# Tuning a minibinder against the YopE regulator

Our target is the YopE regulator: MSQAYTLAINELYKALGLDQPNEVEEVISLQVGEMICHLTEHPADSLLMFSSLGAVTDFDVSLLLNNNMFSQELQKPEVAIDETSGNVILWNRQPLLNAYGQSLYRQLELLSQACDRLTGVESANTALAVEASSETQSQSEFSPTSFRV

We start from this 77-residue minibinder: SLPAKRFLVKQFYQLAAQNKNLTEEGFEKIKAFMKEILAAEDSEVEKKFEEFIKKEKDKDVKEIAEKLLNLVRLHNQ

Predicted starting complex, target first:
Amino acid sequence: MSQAYTLAINELYKALGLDQPNEVEEVISLQVGEMICHLTEHPADSLLMFSSLGAVTDFDVSLLLNNNMFSQELQKPEVAIDETSGNVILWNRQPLLNAYGQSLYRQLELLSQACDRLTGVESANTALAVEASSETQSQSEFSPTSFRV
Amino acid sequence: SLPAKRFLVKQFYQLAAQNKNLTEEGFEKIKAFMKEILAAEDSEVEKKFEEFIKKEKDKDVKEIAEKLLNLVRLHNQ
């Protein structure tokens, strides 16, 4: 785990306005809405963000392949099937050398938006519908240990 | 855009959860403001945040709104 990785994690938390972690672990997990984003340095000198979207049997594989069309967005998230777990993995990556607050924010934002598209949140719910569900849970779960983001 | 606003809402709930001093009244106030942001034109969002922050007297509500405005500005860069 490099110092560049540690600095990138701290820059991201600062950009998000979140309390800085006491110690930056080799793998960081961050809740973004329903998605759990894992952050790590992989390969060396790159920041990898990834999330398991669930079992591949819950997805239309043709739609997963459509996600991987080439794009002008170089940080566009890609999907893969992890044969060991049977899960669909959504991920993107950027070099640590050029990583800064805005680029890290953008990497996470893109991942969250792709997760919404691929899991049907975008087509089945509006932002208001998502807010209504979170409103109920937020009031009953204002404790950080049970919060769903 | 709506996808960007959806991400912003996710971050609002995260920021509210970490702020232990936020009262229920304060939470409902900024939540109502976030509903206004969702309905607003994208070009008006930054101005609406600035006006809300200027008028807000609850320091915890103000802090969360300022952090959310930073996210709006990062998105617009």
């Amino acid at each position: 785990m490099s110092q560049a990785y540690t600095l990138a994690i701290n820059e991201l938390y600062k950009a998000l306005g979140l309390d800085q972690p006491n110690e930056v672990e080799e793998v960081i997990s961050l809740q973004v809405g329903e998605m759990i984003c894992h952050l790590t340095e992989h390969p060396a000198d790159s920041l990898l963000m990834f999330s398991s979207l669930g079992a591949v049997t819950d997805f239309d594989v043709s739609l997963l392949l459509n996600n991987n069309m080439f794009s002008q967005e170089l940080q566009k998230p890609e999907v893969a099937i992890d044969e060991t777990s049977g899960n669909v993995i959504l991920w993107n990556r950027q070099p640590l050398l050029n990583a800064y607050g805005q680029s890290l924010y953008r990497q996470l934002e893109l991942l969250s938006q792709a997760c919404d598209r691929l899991t049907g949140v975008e087509s089945a719910n509006t932002a208001l519908a998502v807010e209504a569900s979170s409103e109920t849970q937020s009031q009953s779960e204002f404790s950080p240990t049970s919060f769903r983001v | 855009s709506l996808p960007a606003k959806r991400f912003l809402v996710k971050q609002f709930y995260q920021l509210a959860a970490q702020n232990k001093n936020l009262t229920e009244e304060g939470f409902e106030k900024i939540k109502a403001f976030m509903k206004e942001i969702l309905a607003a034109e994208d070009s008006e969002v930054e101005k609406k945040f600035e006006e809300f922050i200027k008028k807000e007297k609850d320091k915890d509500v103000k802090e969360i709104a300022e952090k959310l405005l930073n996210l709006v500005r990062l998105h617009n860069q």

Every structure and binding effect I describe is a computational prediction, not a measurement.

## 1. R6I

The R6I variant's engagement with the target likely fades sharply. In the starting design, our first parent, R6 on helix 1 forms a salt bridge with the target's D116. Isoleucine cannot make that bridge, but the variant has no reliable modelled placement, so we cannot pin the loss on charge. We keep arginine.

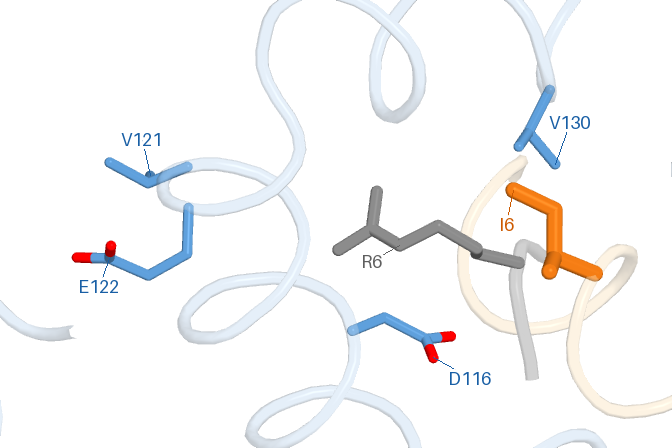
R6I, with the old side chain in gray, the new one in orange, and target residues including D116 and E122 in blue. The close-ups each come from a single predicted structure, whose polar contacts are dashed; some don't hold up in repeat predictions, and the text doesn't count them.

## 2. H75R

With H75R, affinity for the target will probably increase. On binder helix 4, histidine's hydrogen bond to the target's E109 becomes a salt bridge with added packing, plausibly a better match for an acidic partner.

The binder also shifts: its F7 and Q11 pick up target L16, while its N70 and Q77 let go of target A15 and Q102, respectively. This variant becomes the parent.

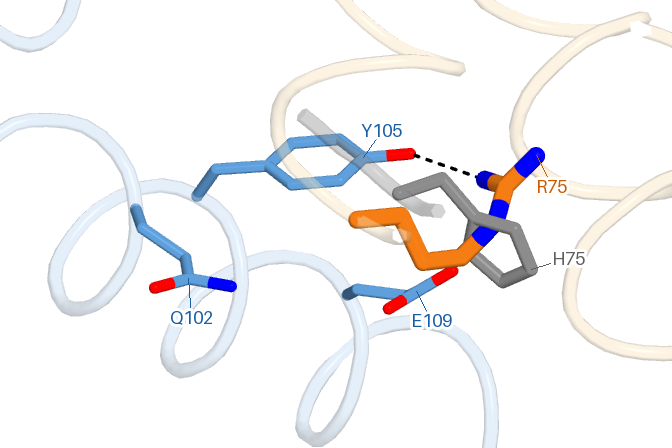
H75R beside target residues Q102, Y105 and E109.

## 3. K10N

Following K10N, we expect this binder to hold the target far less tightly. Consider what this helix 1 lysine does: it lies against target V32 and G33, hydrogen-bonds to S112 and pairs with the charge of D116. Asparagine is probably too short and too neutral for those jobs, and no convincing complex emerges.

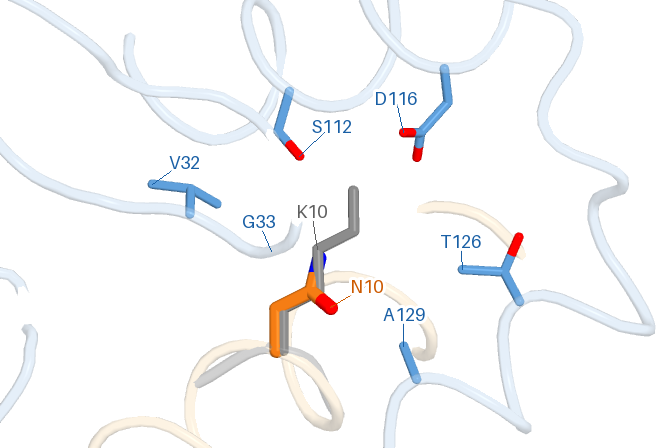
K10N laid onto the parent's pose, near target V32, G33, S112 and D116.

## 4. V9L

Next we evaluate V9L, which is predicted to bind about as strongly as the parent. The helix 1 valine has no consistent target contact, and leucine only grazes target L128. As the binder shifts, its N70 regains target A15 and its F7 loses target L16, perhaps an even trade. We stay with valine.

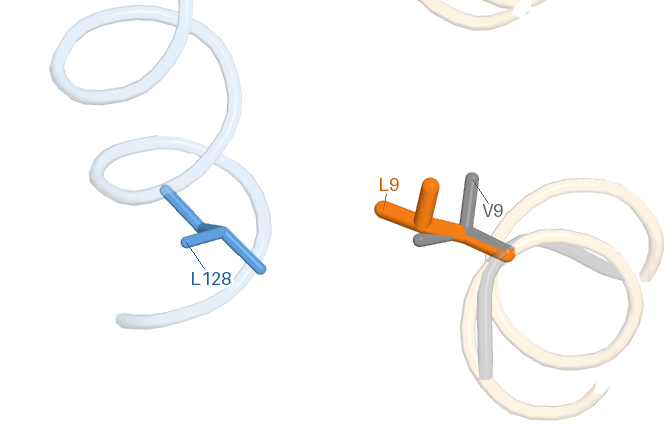
V9L near target L128, with the parent laid onto the new pose.

## 5. Q14F

For Q14F, the prediction is impaired binding. The parent's Q14, on helix 1, hydrogen-bonds to the backbone of target Q31. Phenylalanine rests on target L18 instead, and the binder moves, costing its L15 and Q18 contacts around target G17 and L18. The rigid ring may be hard to accommodate, and we leave it behind.

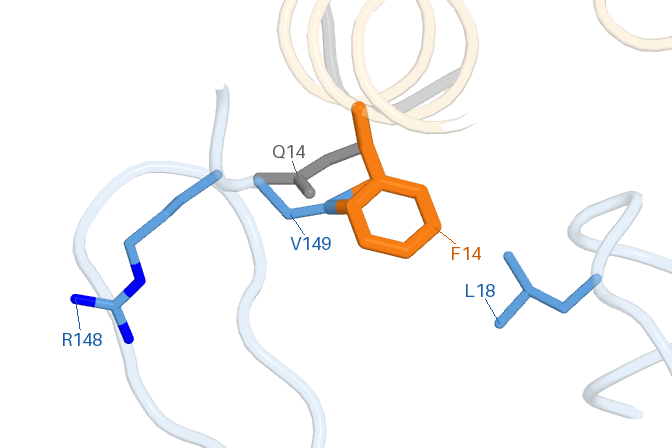
Q14F near target L18, R148 and V149, with the parent laid onto the new pose.

## 6. F7N

Against the target, the F7N variant is predicted to perform far worse than the parent. From helix 1, F7 nestles among target L16, V32, Y105, L108, E109 and S112. A small polar amide presumably cannot fill that largely hydrophobic pocket, and the variant cannot be placed with confidence.

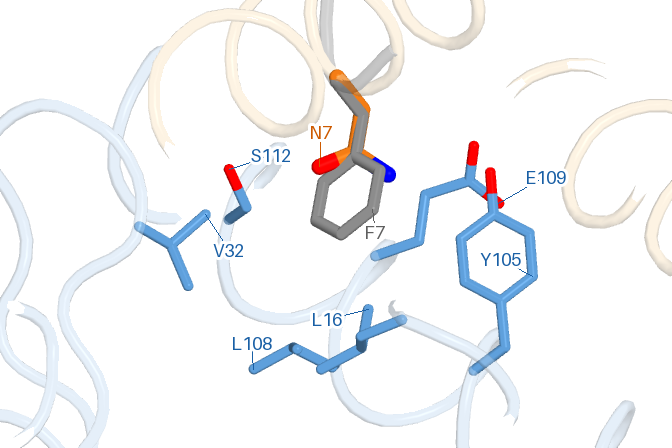
F7N on the parent's pose, among target residues including V32, Y105 and L108.

## 7. F7W

The F7W variant's engagement likely fades steeply. Tryptophan keeps the aromatic character, yet here too we get no dependable bound structure. Taking both mutations together, I infer that the pocket selects for size and shape as well as greasiness. F7 stays.

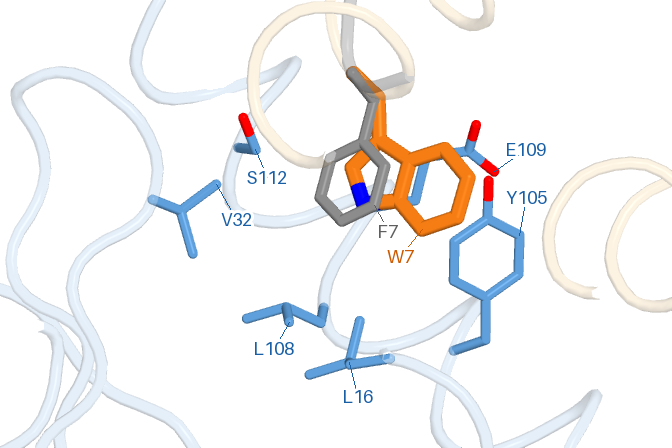
F7W on the parent's pose, among target residues including L16, V32 and Y105.

## 8. R6Y

In the event of R6Y, affinity will probably decrease. The binder gives up its salt bridge to target D116, and tyrosine leans on target N125 instead. That packing apparently falls short of what arginine offers, so the parent stands.

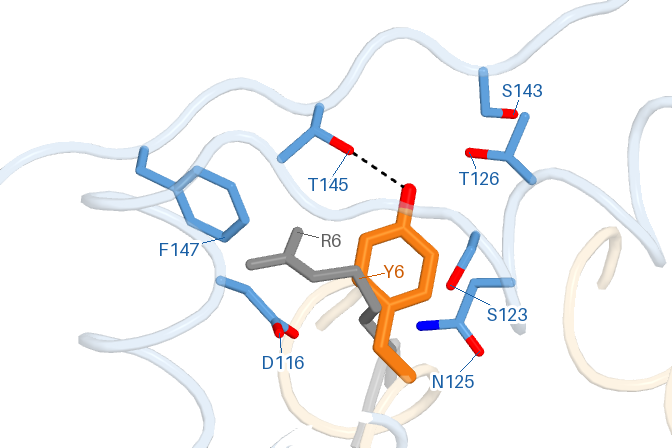
R6Y with target residues including D116 and N125.

## 9. L71A

Following L71A, the binder is expected to grip the target more tightly. This helix 4 leucine touches target L16 and Y105, whereas alanine keeps only Y105. The binder's F7 also loses target L16, but its Q11 gains a hydrogen bond to target Y105. Perhaps trimming the side chain makes room for that bond. Our parent is now H75R+L71A.

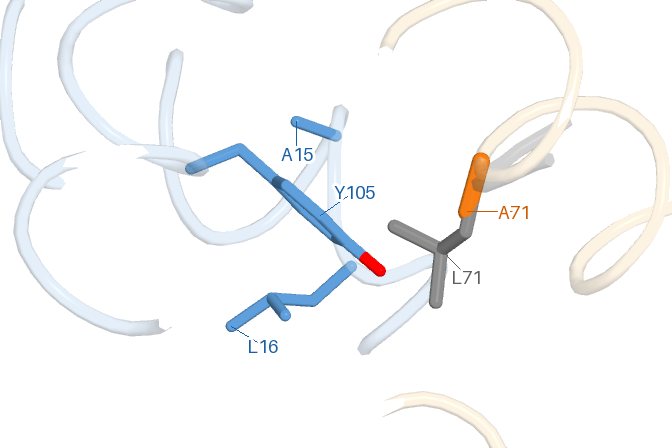
L71A beside target A15, L16 and Y105.

## 10. Q11K

We evaluate Q11K, and its computed binding is far weaker than the parent's. On helix 1, lysine preserves glutamine's packing against target L16 and Y105, and the hydrogen bond to the L16 backbone. What disappears is the hydrogen bond to Y105. That loss, or placing a charge among hydrophobic neighbours, may explain the drop.

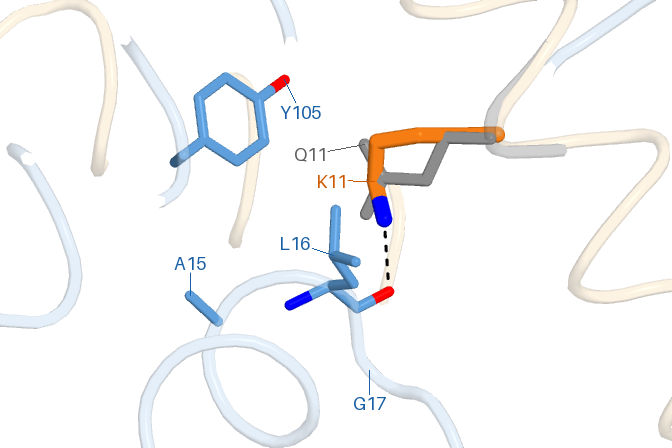
Q11K beside target A15, L16, G17 and Y105.

## 11. L74Q

The prediction for L74Q is severely impaired binding. On helix 4, L74 sits against target Q102 and Y105, and its backbone hydrogen-bonds to Q102. Glutamine makes no lasting contact, the binder moves, and its R75 stops packing against target Y105 and E109. A nonpolar side chain seems to help seat this end of the helix.

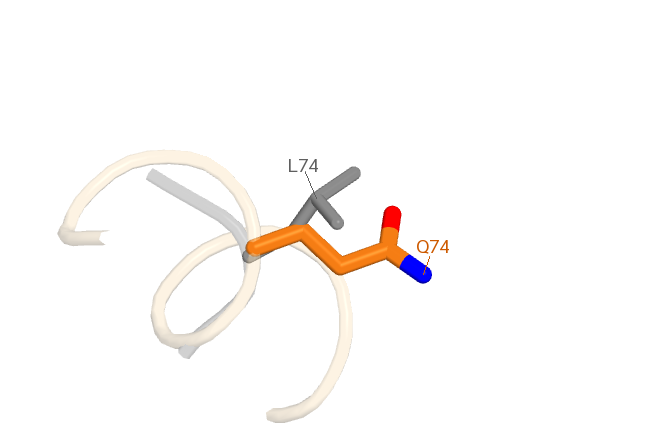
L74Q with the parent laid onto the new pose and no target residue close enough to draw.

## 12. Q18N

The Q18N variant fares worse than the parent in the prediction. The binder's Q18, on helix 1, hydrogen-bonds to the backbone of target G17 and D19. Asparagine loses both bonds and merely brushes target L18. It offers the same amide on a chain one carbon shorter, so reach probably matters.

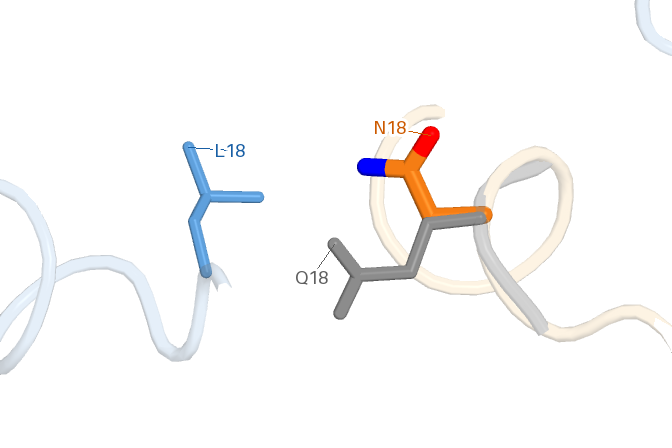
Q18N near target L18, with the parent laid onto the new pose.

## 13. K67E

With K67E, engagement likely falls away dramatically. K67 extends from binder helix 4 to touch target G17 and hydrogen-bond to its backbone. Glutamate reverses the charge and cannot donate that bond, which may be why no trustworthy binding arrangement turns up.

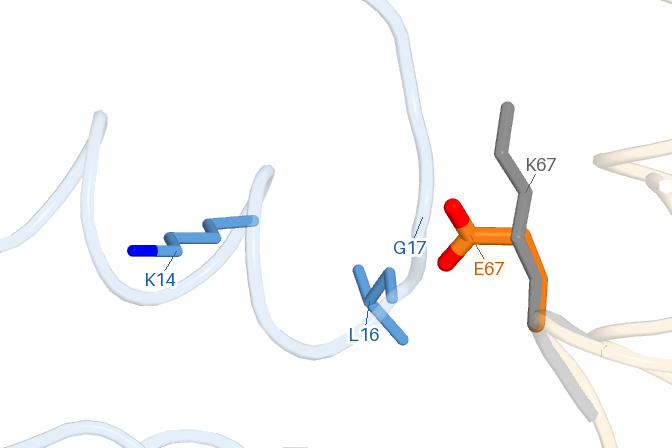
K67E on the parent's pose, near target K14, L16 and G17.

## 14. K10Q

Given K10Q, affinity will probably drop a long way. Glutamine is longer than the asparagine we saw here, but this variant also lacks a credible placement. Neither amide can replace lysine's salt bridge to target D116, which suggests that the positive charge matters.

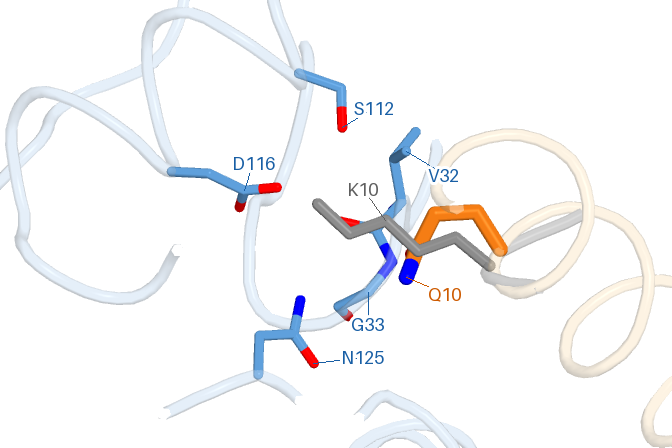
K10Q on the parent's pose, near target V32, G33, S112 and D116.

## 15. Q18R

After Q18R, we expect much looser binding. Arginine still lies against target L18, but the backbone hydrogen bonds to target G17 and D19 are gone and the binder shifts. With both a shorter and a longer replacement losing those bonds, this loop appears to suit glutamine's particular geometry.

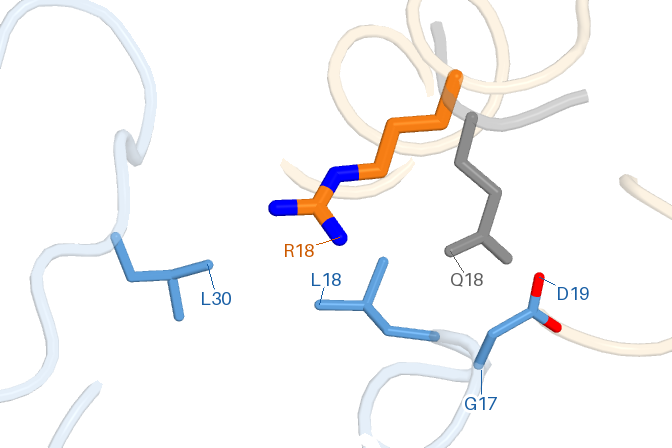
Q18R beside target G17, L18, D19 and L30.

## 16. P3L

When we evaluate P3L, predicted binding roughly matches the parent's. Early in helix 1, proline and leucine both rest on target Q113. The binder's Q18 loses its packing against target D19, at no evident cost. We keep proline.

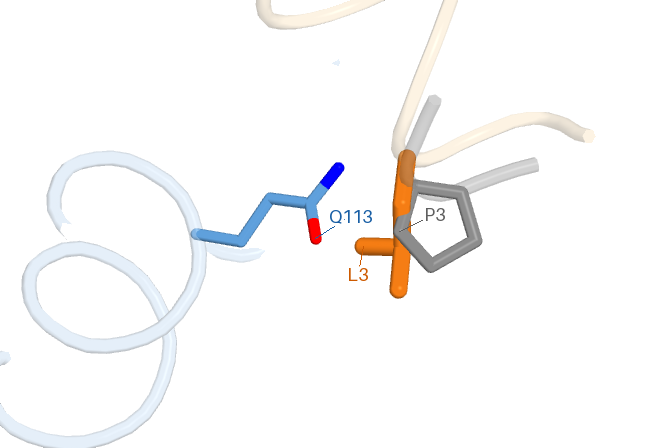
P3L beside target Q113.

## 17. R6E

For R6E, modelled binding is essentially unaltered. In the current parent, R6 touches target E122 and hydrogen-bonds to its backbone. Glutamate gives that up and sits near the like-charged target D116, so the contacts do not explain the tolerance. Isoleucine and tyrosine, tried in earlier parents, may have suffered from shape or hydrophobicity more than lost charge. R6 remains.

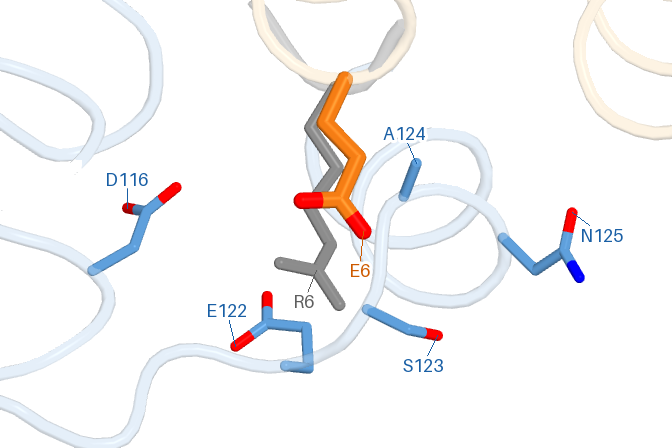
R6E with target residues including D116 and E122.

## 18. Q14M

Against the target, the Q14M variant is predicted to outperform the parent. Methionine trades the hydrogen bond to target Q31 for packing against target L18 and L30. Some packing is lost elsewhere, between binder Q18 and target D19, and between binder L74 and target Q102 and Y105.

Why might methionine help where phenylalanine hurts? Its flexible chain may adapt to the two leucines better than a ring, although the parents differ too. We carry Q14M forward.

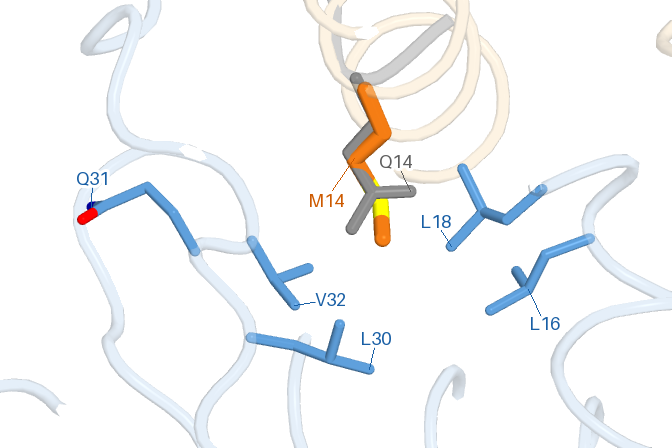
Q14M among target residues including L18, L30 and Q31.

## 19. A71F

The A71F variant's engagement likely weakens greatly. Alanine and phenylalanine both touch target Y105, so the contacts alone give no explanation. Still, alanine is favored over both leucine and phenylalanine here, which suggests that space is tight. We keep alanine.

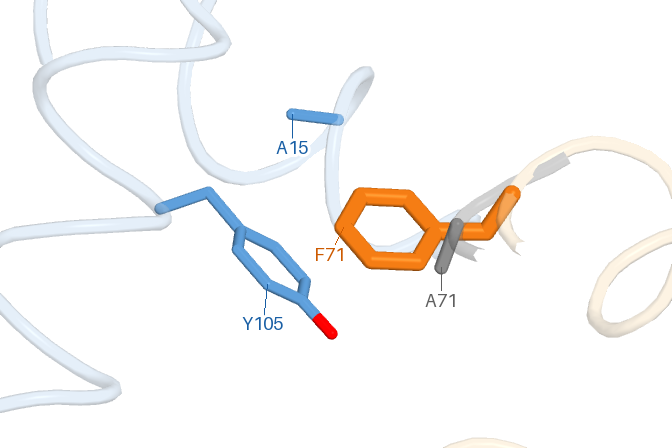
A71F beside target A15 and Y105.

## What this target wants

Our best design is Q14M+L71A+H75R, with a confidently modelled interface and far better predicted binding than the start.

Here is its sequence: SLPAKRFLVKQFYMLAAQNKNLTEEGFEKIKAFMKEILAAEDSEVEKKFEEFIKKEKDKDVKEIAEKLLNAVRLRNQ

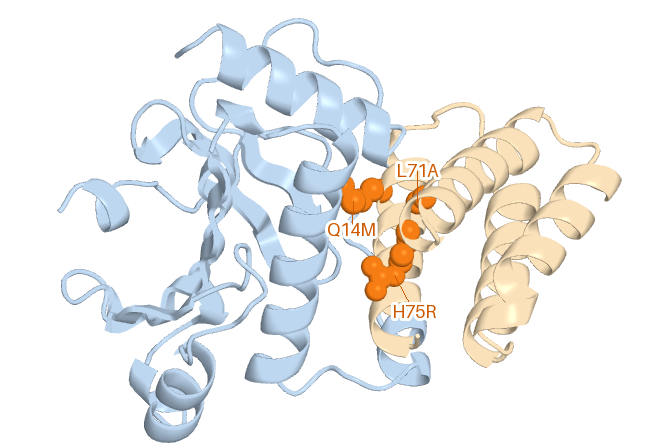
The final complex, with the target in pale blue, the binder in pale orange, and the Q14M+L71A+H75R side chains as orange spheres.

So what should you take away? On binder helix 1, the predictions favor phenylalanine at 7 for the pocket around target V32, Y105 and L108, and lysine at 10 for target D116. They favor glutamines at 11 and 18, hydrogen-bonding to target Y105 and the backbone of L16, G17 and D19, and a flexible hydrophobic methionine at 14.

On binder helix 4, they favor lysine at 67 for the target's G17 backbone, a small residue at 71, leucine at 74, and arginine at 75 opposite target E109.

Binder positions 3 and 9 tolerate leucine, and position 6 tolerates glutamate, with no predicted gain. The predictions steer us away from isoleucine or tyrosine at 6, asparagine or tryptophan at 7, neutral amides at 10 or 74, positive charges at 11 or 18, an acid at 67, and aromatic bulk at 14 or 71.